# A minibinder at the tyrosine patch of a Prochlorococcus phosphatase

A tyrosine sits on a helix of this target, a protein-tyrosine phosphatase family protein from Prochlorococcus marinus, with glutamines and an aspartate alongside it and a short strand nearby. A 65-residue minibinder was modelled against that patch. Every structure and binding outcome here came from computation, and none was measured.

Target sequence: MKKFKSQRSFNIDWILVNELAIGRAPKYEQDFLKMRDEGIVSVLSLCREDEAEFPTQMRDLFRCERFILPDHKSGRIPSIEELNQAISLLAELKKNGPIFVHCIAAMERSPLVCMAWLIKEHNLKPQQSLDYMMQIHPGTNPLAEQFELLHEIKY

Starting binder: MSEEERRRLEELRREAEEVAREFGRRLVDRFMRRFRRGLRRRGAGYTEAEAFALALKAFKLQNRR

This is the structural model for those sequences.
């Protein structure tokens, strides 16, 4: 019998309060309503549609966009070009108000994009961005190769 | 405005500023202690000065507006 409270609950972790939030893929009406109540207006999904679709209610509440990044099943890590494209889309969506970024479990792909944002836009070093993320979003756990990609981010 | 009202208003303004300073100090202190404790617990390897600097940056990022 295992304790899954933190991994099964839907939490919204504000990486930048009232600007950028991260969490697991939202699945249920209560998740969507929590996102709305916290002021989220856009959603960026980094996973495939078959991993986490956008139900009609979610599309009614938020501007939903998708930019697929590879997960561990893909046999590769994201390229720096893919990471920069995700960042660019995040920047566009952020203009409209608070944005929620997710993948499946918010352990690898979405934390990586958030770290890249912090490095590029807020002048954190890669290690600092990881430590920041681990404090705010304890599930943060990128692969070593994914983390090393962050050193290629240009200011 | 009477002289008494002016003096009372100035007194209230000074009190309000002290409340704000105290509140701000407590807010920063609590965040900084919690953040640095987390860094230590995870063995992040920062010197004391480095941990303080990162914690302060984190506080500023969490309270940008």
């Amino acid at each position: 019998m295992k304790k899954f409270k933190s991994q099964r609950s839907f939490n919204i972790d504000w990486i930048l309060v009232n600007e950028l939030a991260i969490g697991r893929a939202p699945k249920y009406e209560q998740d969507f309503l929590k996102m709305r109540d916290e002021g989220i207006v856009s959603v960026l999904s980094l996973c495939r549609e078959d991993e986490a679709e956008f139900p009609t209610q979610m599309r009614d509440l938020f501007r939903c966009e998708r930019f697929i990044l590879p997960d561990h099943k893909s046999g590769r890590i994201p390229s720096i070009e893919e990471l920069n494209q995700a960042i660019s889309l995040l920047a566009e969506l952020k203009k409209n108000g608070p944005i929620f970024v997710h993948c499946i479990a918010a352990m690898e792909r979405s934390p990586l994009v958030c770290m890249a944002w912090l490095i590029k836009e807020h002048n954190l070093k890669p290690q600092q961005s990881l430590d920041y993320m681990m404090q705010i979003h304890p599930g943060t756990n990128p692969l070593a190769e994914q983390f090393e990609l962050l050193h290629e981010i240009k200011y | 405005m009477s002289e008494e009202e002016r003096r009372r208003l100035e007194e209230l303004r000074r009190e309000a500023e002290e409340v704000a300073r105290e509140f701000g100090r407590r807010l920063v202190d609590r965040f900084m202690r919690r953040f640095r404790r987390g860094l230590r617990r995870r063995g992040a390897g920062y010197t004391e000065a480095e941990a303080f600097a990162l914690a302060l940056k984190a506080f500023k990022l969490q309270n940008r507006r």

The binder's second helix and the following loop lay along the target's Asp131 and Gln135. Its third helix crossed that tyrosine, Tyr132, and reached the strand at target residues 14 to 16. Each round was built on the current lead, initially the starting binder.

## The third helix over Tyr132

Round 1 was L54A+L61I. The binder's Leu54 had rested on the target's Gln128, and Leu61 against Leu16, His122 and Tyr132. If tested, the pair was expected to come out far behind the current lead. No reliable pose emerged. Shortening one leucine and moving the other's branch point may have loosened the packing, though their effects could not be separated.

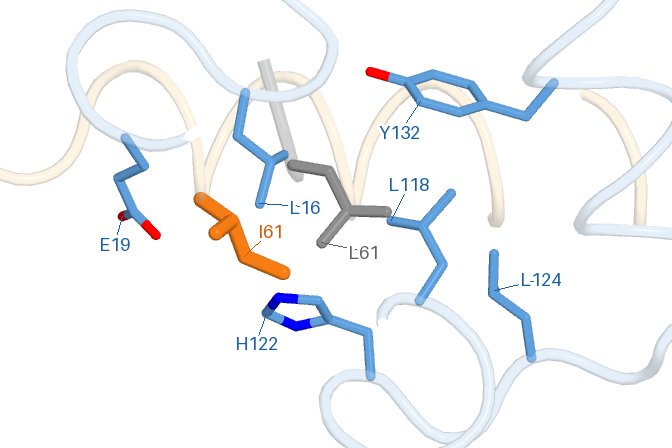
L61I near the target's Leu16, His122 and Tyr132, with the old side chain gray, the new one orange and target residues blue. Each close-up shows one of several predicted models, with close polar atoms joined by dashes; the text follows the consensus of the predictions, so the two can differ.

Round 2 tried K57L+A58D. The binder's Lys57 had hydrogen-bonded to the target's His122 backbone and leaned on Leu124, while Ala58 touched Tyr132. The predicted call was sharply reduced binding, with no dependable pose. Burying a carboxylate against a ring could be costly, but the lysine's hydrogen bond was also removed.

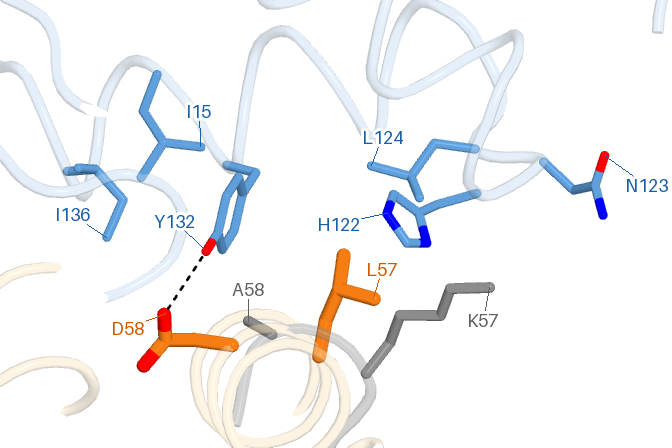
K57L+A58D with the target's His122, Leu124 and Tyr132.

Round 3, A58K+R64H, replaced that alanine and the binder's Arg64, which had a salt bridge to the target's Glu19 and a hydrogen bond to His122. The modelled interface was likely far worse than the lead's, and its placement was uncertain. Lysine may have crowded Tyr132, while the shorter, mostly neutral histidine would be a poor partner for Glu19.

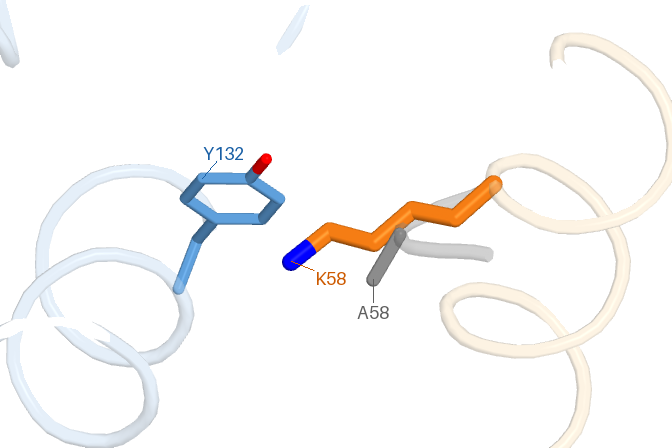
A58K beside the target's Tyr132, with the variant laid onto the earlier pose.

Round 4 made A58V alone, again at the alanine facing the target's Tyr132. Next to the current lead, this variant was predicted to bind about equally well. Valine kept the ring contact. The binder's Gln62 gained a backbone hydrogen bond with the target's Val17, while its Arg42 and Lys57 lost hydrogen bonds. A small hydrophobic side chain apparently fitted, but the lead stayed unchanged.

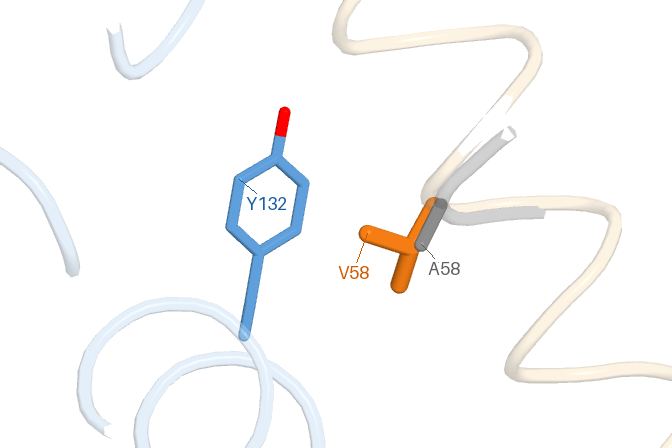
A58V next to the target's Tyr132.

## The Gln135 flank and the central contacts

Round 5 introduced G38Y in the second helix, where glycine had only grazed the target's Gln135. It was expected to finish about level with the lead, and was not kept. The tyrosine lay against the target's Asp131 and Gln135, but the binder's Arg42 lost its hydrogen bonds to them, perhaps cancelling the gain.

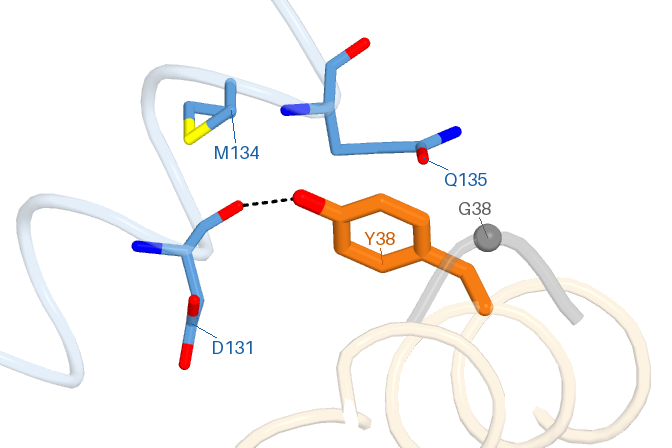
G38Y with the target's Asp131, Met134 and Gln135.

Round 6 put A58Y at the alanine touching the target's Tyr132. The prediction was a large loss of binding. The new ring still met Tyr132, but the binder's Tyr46 lost its hydrogen bond and packing with the target's Asp131. Since valine had been tolerated, tyrosine was probably bulky enough to disturb the surrounding fit.

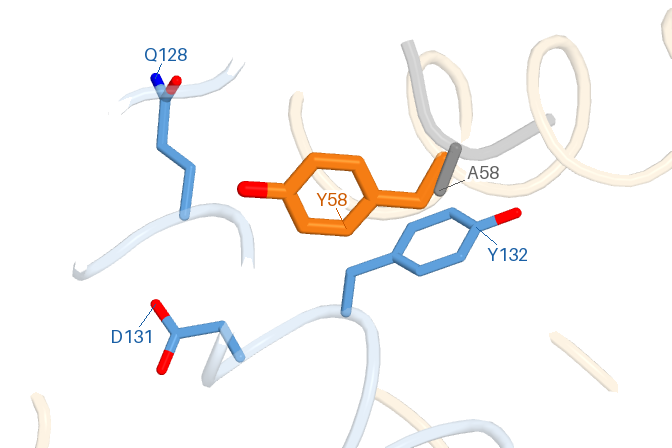
A58Y near the target's Gln128, Asp131 and Tyr132.

Round 7 combined A58Y+L61W. Both original residues had touched the target's Tyr132, and the leucine also met Leu16 and His122. The computed interface looked much poorer than the lead's, with no trustworthy pose. Tyrosine at 58 had already fared badly alone, so this showed only that tryptophan did not rescue it.

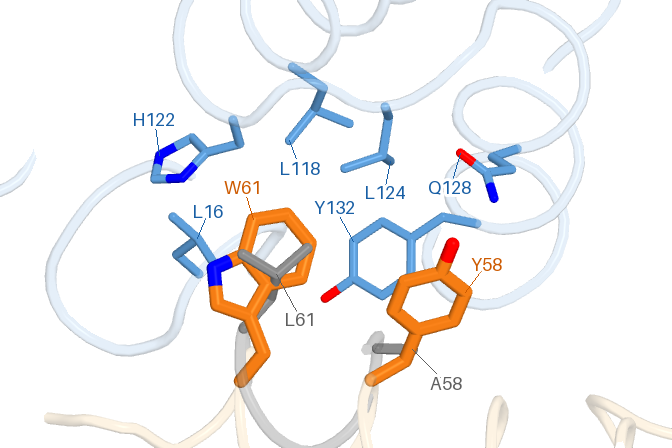
A58Y+L61W among the target's Leu16, His122, Leu124 and Tyr132.

Round 8 was G38Y+Q62L. The binder's Gly38 had skimmed the target's Gln135, while Gln62 hydrogen-bonded to Tyr132 and the backbone of Trp14 and Ile15, and touched Ile136. The variant was predicted to bind far worse than the lead. Tyr38 met the target's Met134 and Gln135, and Leu62 lay against Tyr132 and Ile136 without the glutamine's hydrogen bonds. G38Y alone had been neutral on this lead, which pointed to the lost amide as the likely cost.

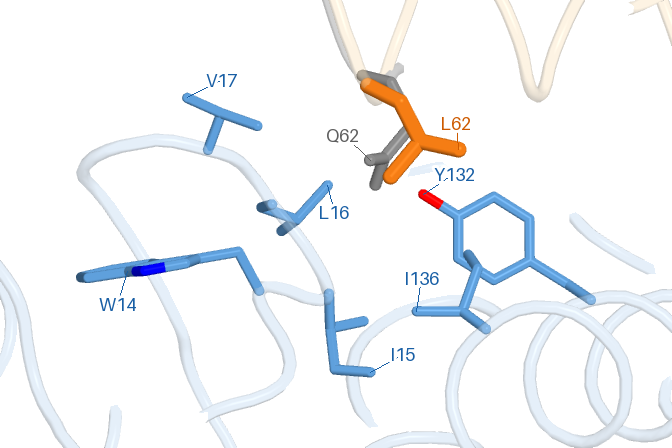
Q62L with the target's Trp14, Ile15, Tyr132 and Ile136.

## The rim from Leu124 to Asp131

Round 9 tried R42S+K57Y. The binder's Arg42 had hydrogen-bonded to the target's Asp131 backbone and Gln135, and touched Met134. Lys57 had contacted His122 and Leu124. If tested, the pair was expected to come out ahead, and it became the current lead. Ser42 hardly reached the target, Tyr57 rested on Leu124, and the binder's Ala44 gained contact with the target's Gln127. A ring may suit that leucine, or removing arginine may have let the loop settle, but neither replacement was isolated.

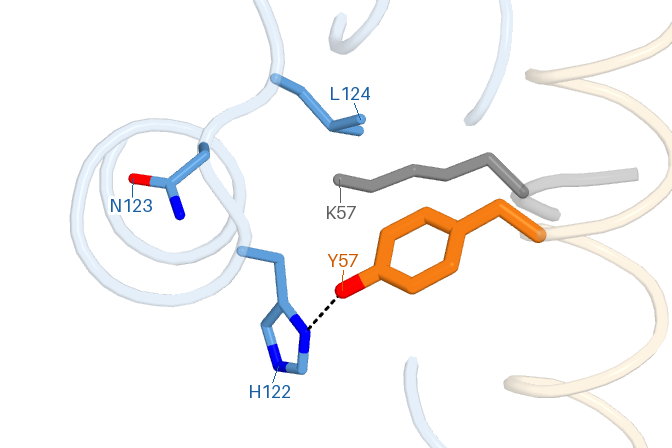
K57Y with the target's His122, Asn123 and Leu124.

Round 10 altered the binder's loop with A44S+Y46F. Ala44 had touched the target's Gln127, while Tyr46 lay against Gln128 and Asp131 and hydrogen-bonded to the latter. The predicted call was much weaker binding, without a credible pose. Phenylalanine lacks the hydroxyl that can pair with a carboxylate, a plausible cause, although serine may have contributed.

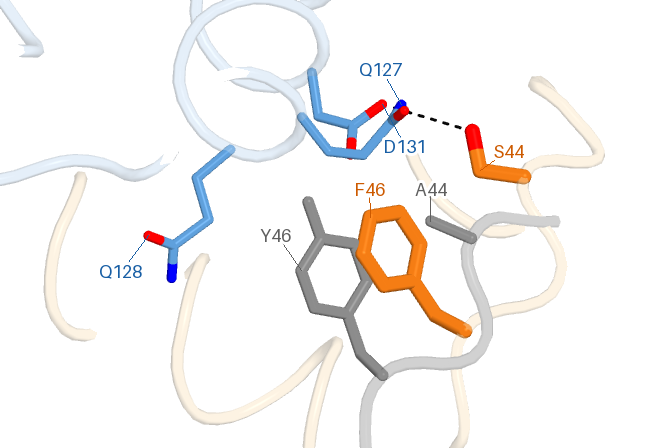
A44S+Y46F beside the target's Gln127, Gln128 and Asp131.

Round 11 revisited G38Y, with the glycine still just brushing the target's Gln135. The modelled interface was likely far worse than the current lead's. Tyr38 hydrogen-bonded to the target's Asp131 and touched Met134, but the binder's Phe35 left Tyr132 and its Ala44 left Gln127. A ring tolerated in the starting binder seemed to displace useful contacts in this one.

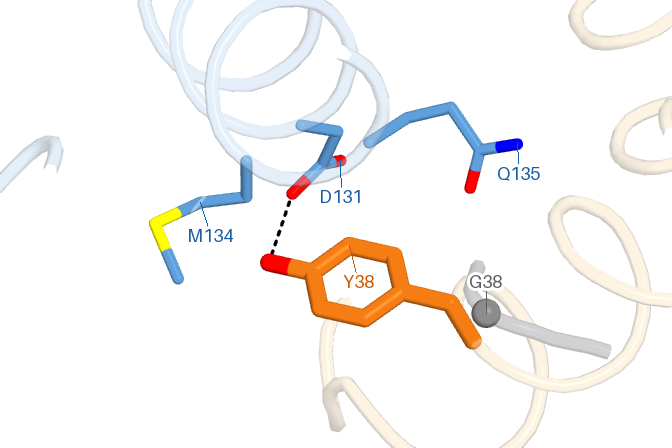
G38Y near the target's Asp131, Met134 and Gln135.

## Along the third helix

Round 12 was Y57S+Q62F. The binder's Tyr57 had covered the target's Leu124, and Gln62 had hydrogen-bonded to the strand backbone and Tyr132. Next to the lead, the variant was predicted to bind far worse, and no pose was convincing. As in round 8, position 62 lost its amide, though the smaller residue at 57 could also have mattered.

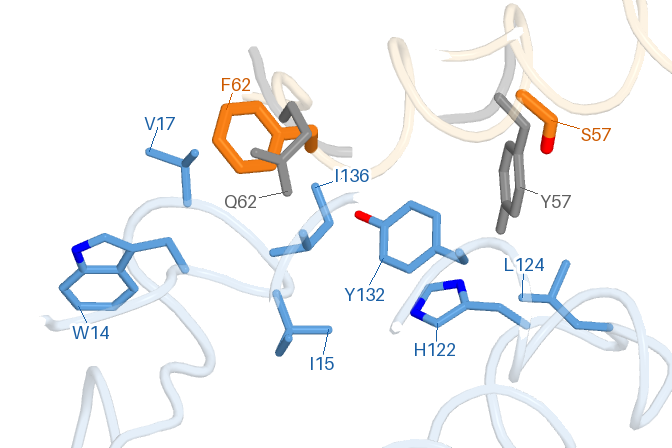
Y57S+Q62F with the target's Trp14, Ile15, Leu124 and Tyr132.

Round 13 made S42K+L54S. The binder's Ser42 had scarcely met the target's Asp131, while Leu54 sat on Gln128. This pair was expected to fall far behind the lead, and it could not be placed reliably. Shrinking position 54 may have left a gap, but here too a second replacement clouded the cause.

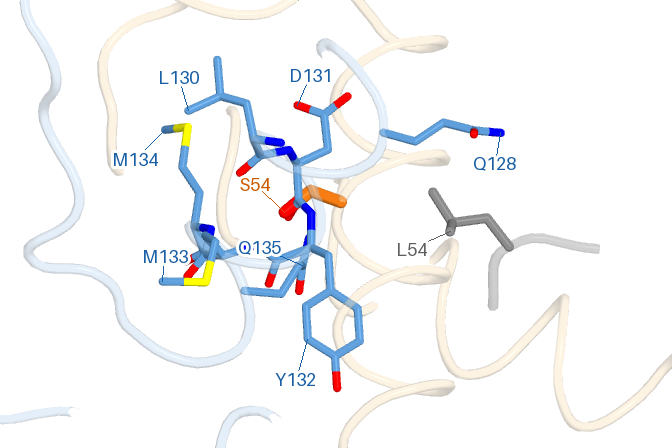
L54S near the target's Gln128, Asp131 and Tyr132, with the variant laid onto the earlier pose.

Round 14 tested L54F, replacing the same leucine on the target's Gln128. The predicted call was enhanced binding, making this the current lead. Phenylalanine kept that contact, and the binder's Leu61 regained the target's His122. The binder's Gln62 exchanged hydrogen bonds with Ile15 and Tyr132 for packing and a backbone hydrogen bond with Val17. The broad ring may have seated the helix better.

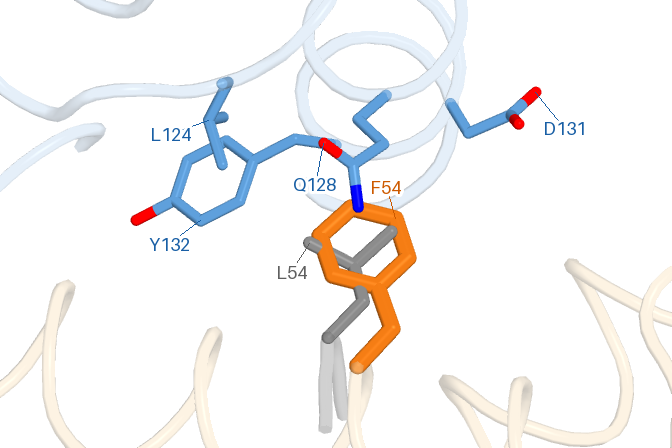
L54F with the target's Leu124, Gln128, Asp131 and Tyr132.

## The edges near Val17 and Gln127

Round 15 combined G38Y+N63F, at binder residues that had made only glancing contact with the target's Gln135 and Val17, respectively. The computed interface looked far worse than the lead's. Phe63 lay on Val17, and Tyr38 hydrogen-bonded to Asp131. The binder's Phe35 again lost the target's Tyr132, echoing round 11 and casting suspicion on Tyr38.

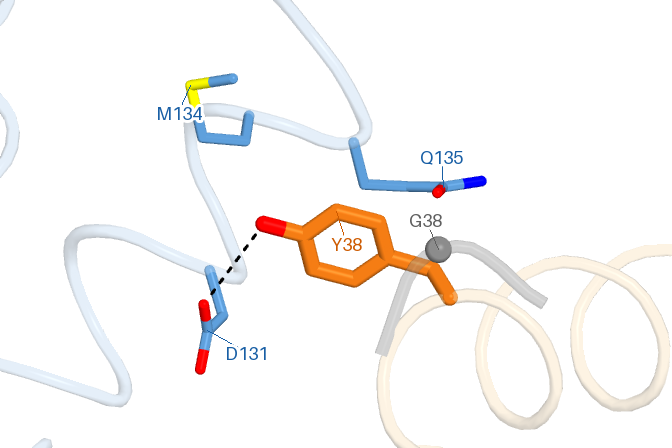
G38Y beside the target's Asp131, Met134 and Gln135.

Round 16 was A44Y+Y57T. The binder's Ala44 had touched the target's Gln127, while Tyr57 rested on Leu124 and, in this lead, hydrogen-bonded to the His122 backbone. The variant was predicted to bind about as well as the lead, and was not kept. Tyr44 retained Gln127, but Thr57 only grazed Leu124. The binder's Phe54 picked up Leu124 and Tyr132, perhaps compensating for the missing ring.

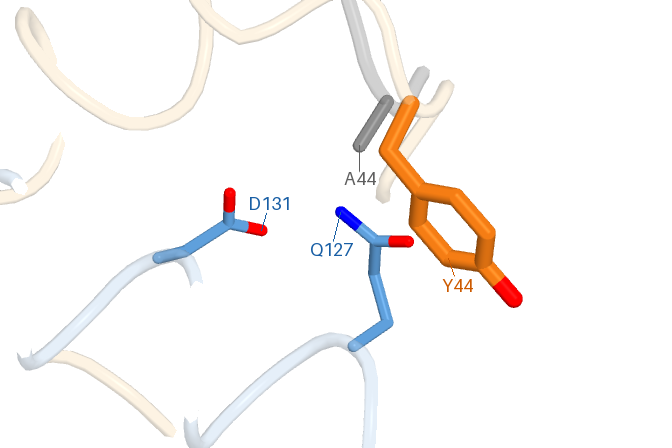
A44Y near the target's Gln127 and Asp131.

Round 17 tried N63F alone, where asparagine had just reached the target's Val17. It was expected to come out about level, so the lead stood. Phe63 settled against Val17 as the binder's Gln62 lost its packing there, apparently an even trade. That further implicated Tyr38 in round 15.

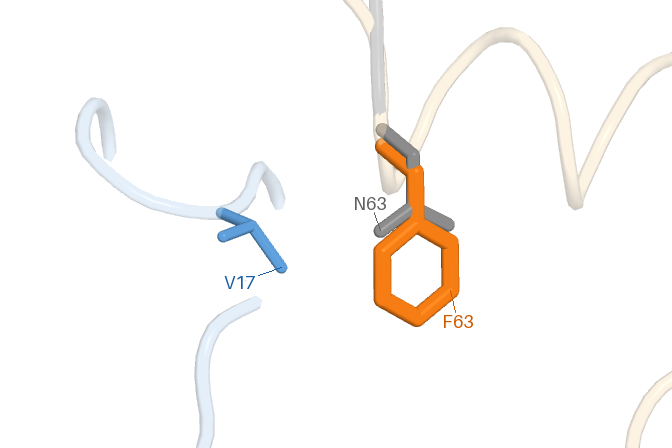
N63F next to the target's Val17.

## The whole interface

The best design carried R42S+K57Y+L54F. It was predicted to bind far better than the starting binder, with a confidently modelled interface.

Final binder: MSEEERRRLEELRREAEEVAREFGRRLVDRFMRRFRRGLRRSGAGYTEAEAFAFALYAFKLQNRR

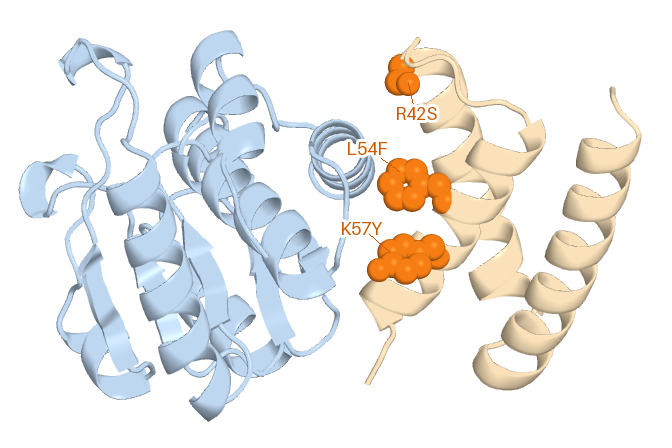
The final complex, with the target pale blue, the binder pale orange and side chains that differ from the start as orange spheres.

The predictions favored a hydrophobic cover for the target's Tyr132, made of the binder's Phe35, Leu61 and a small residue at 58, alanine or valine. They also favored phenylalanine at binder position 54, against the target's Gln128. Tyrosine at 57 and serine at 42 helped as a pair, although the ring at 57 could be given up when position 44 became tyrosine.

Around that core, the best models kept polar partners: the binder's Tyr46 for the target's Asp131, Gln62 for the strand backbone and Arg64 for Glu19, despite the like charge of the target's nearby Lys94. Evidence for these, and for Leu61, came from paired replacements and was less certain.

The predictions argued against tyrosine at 58, and against tyrosine at 38 once Ser42 and Tyr57 were present. More tentatively, they disfavored charge at 58, small residues at 54 and hydrophobic replacements for Gln62.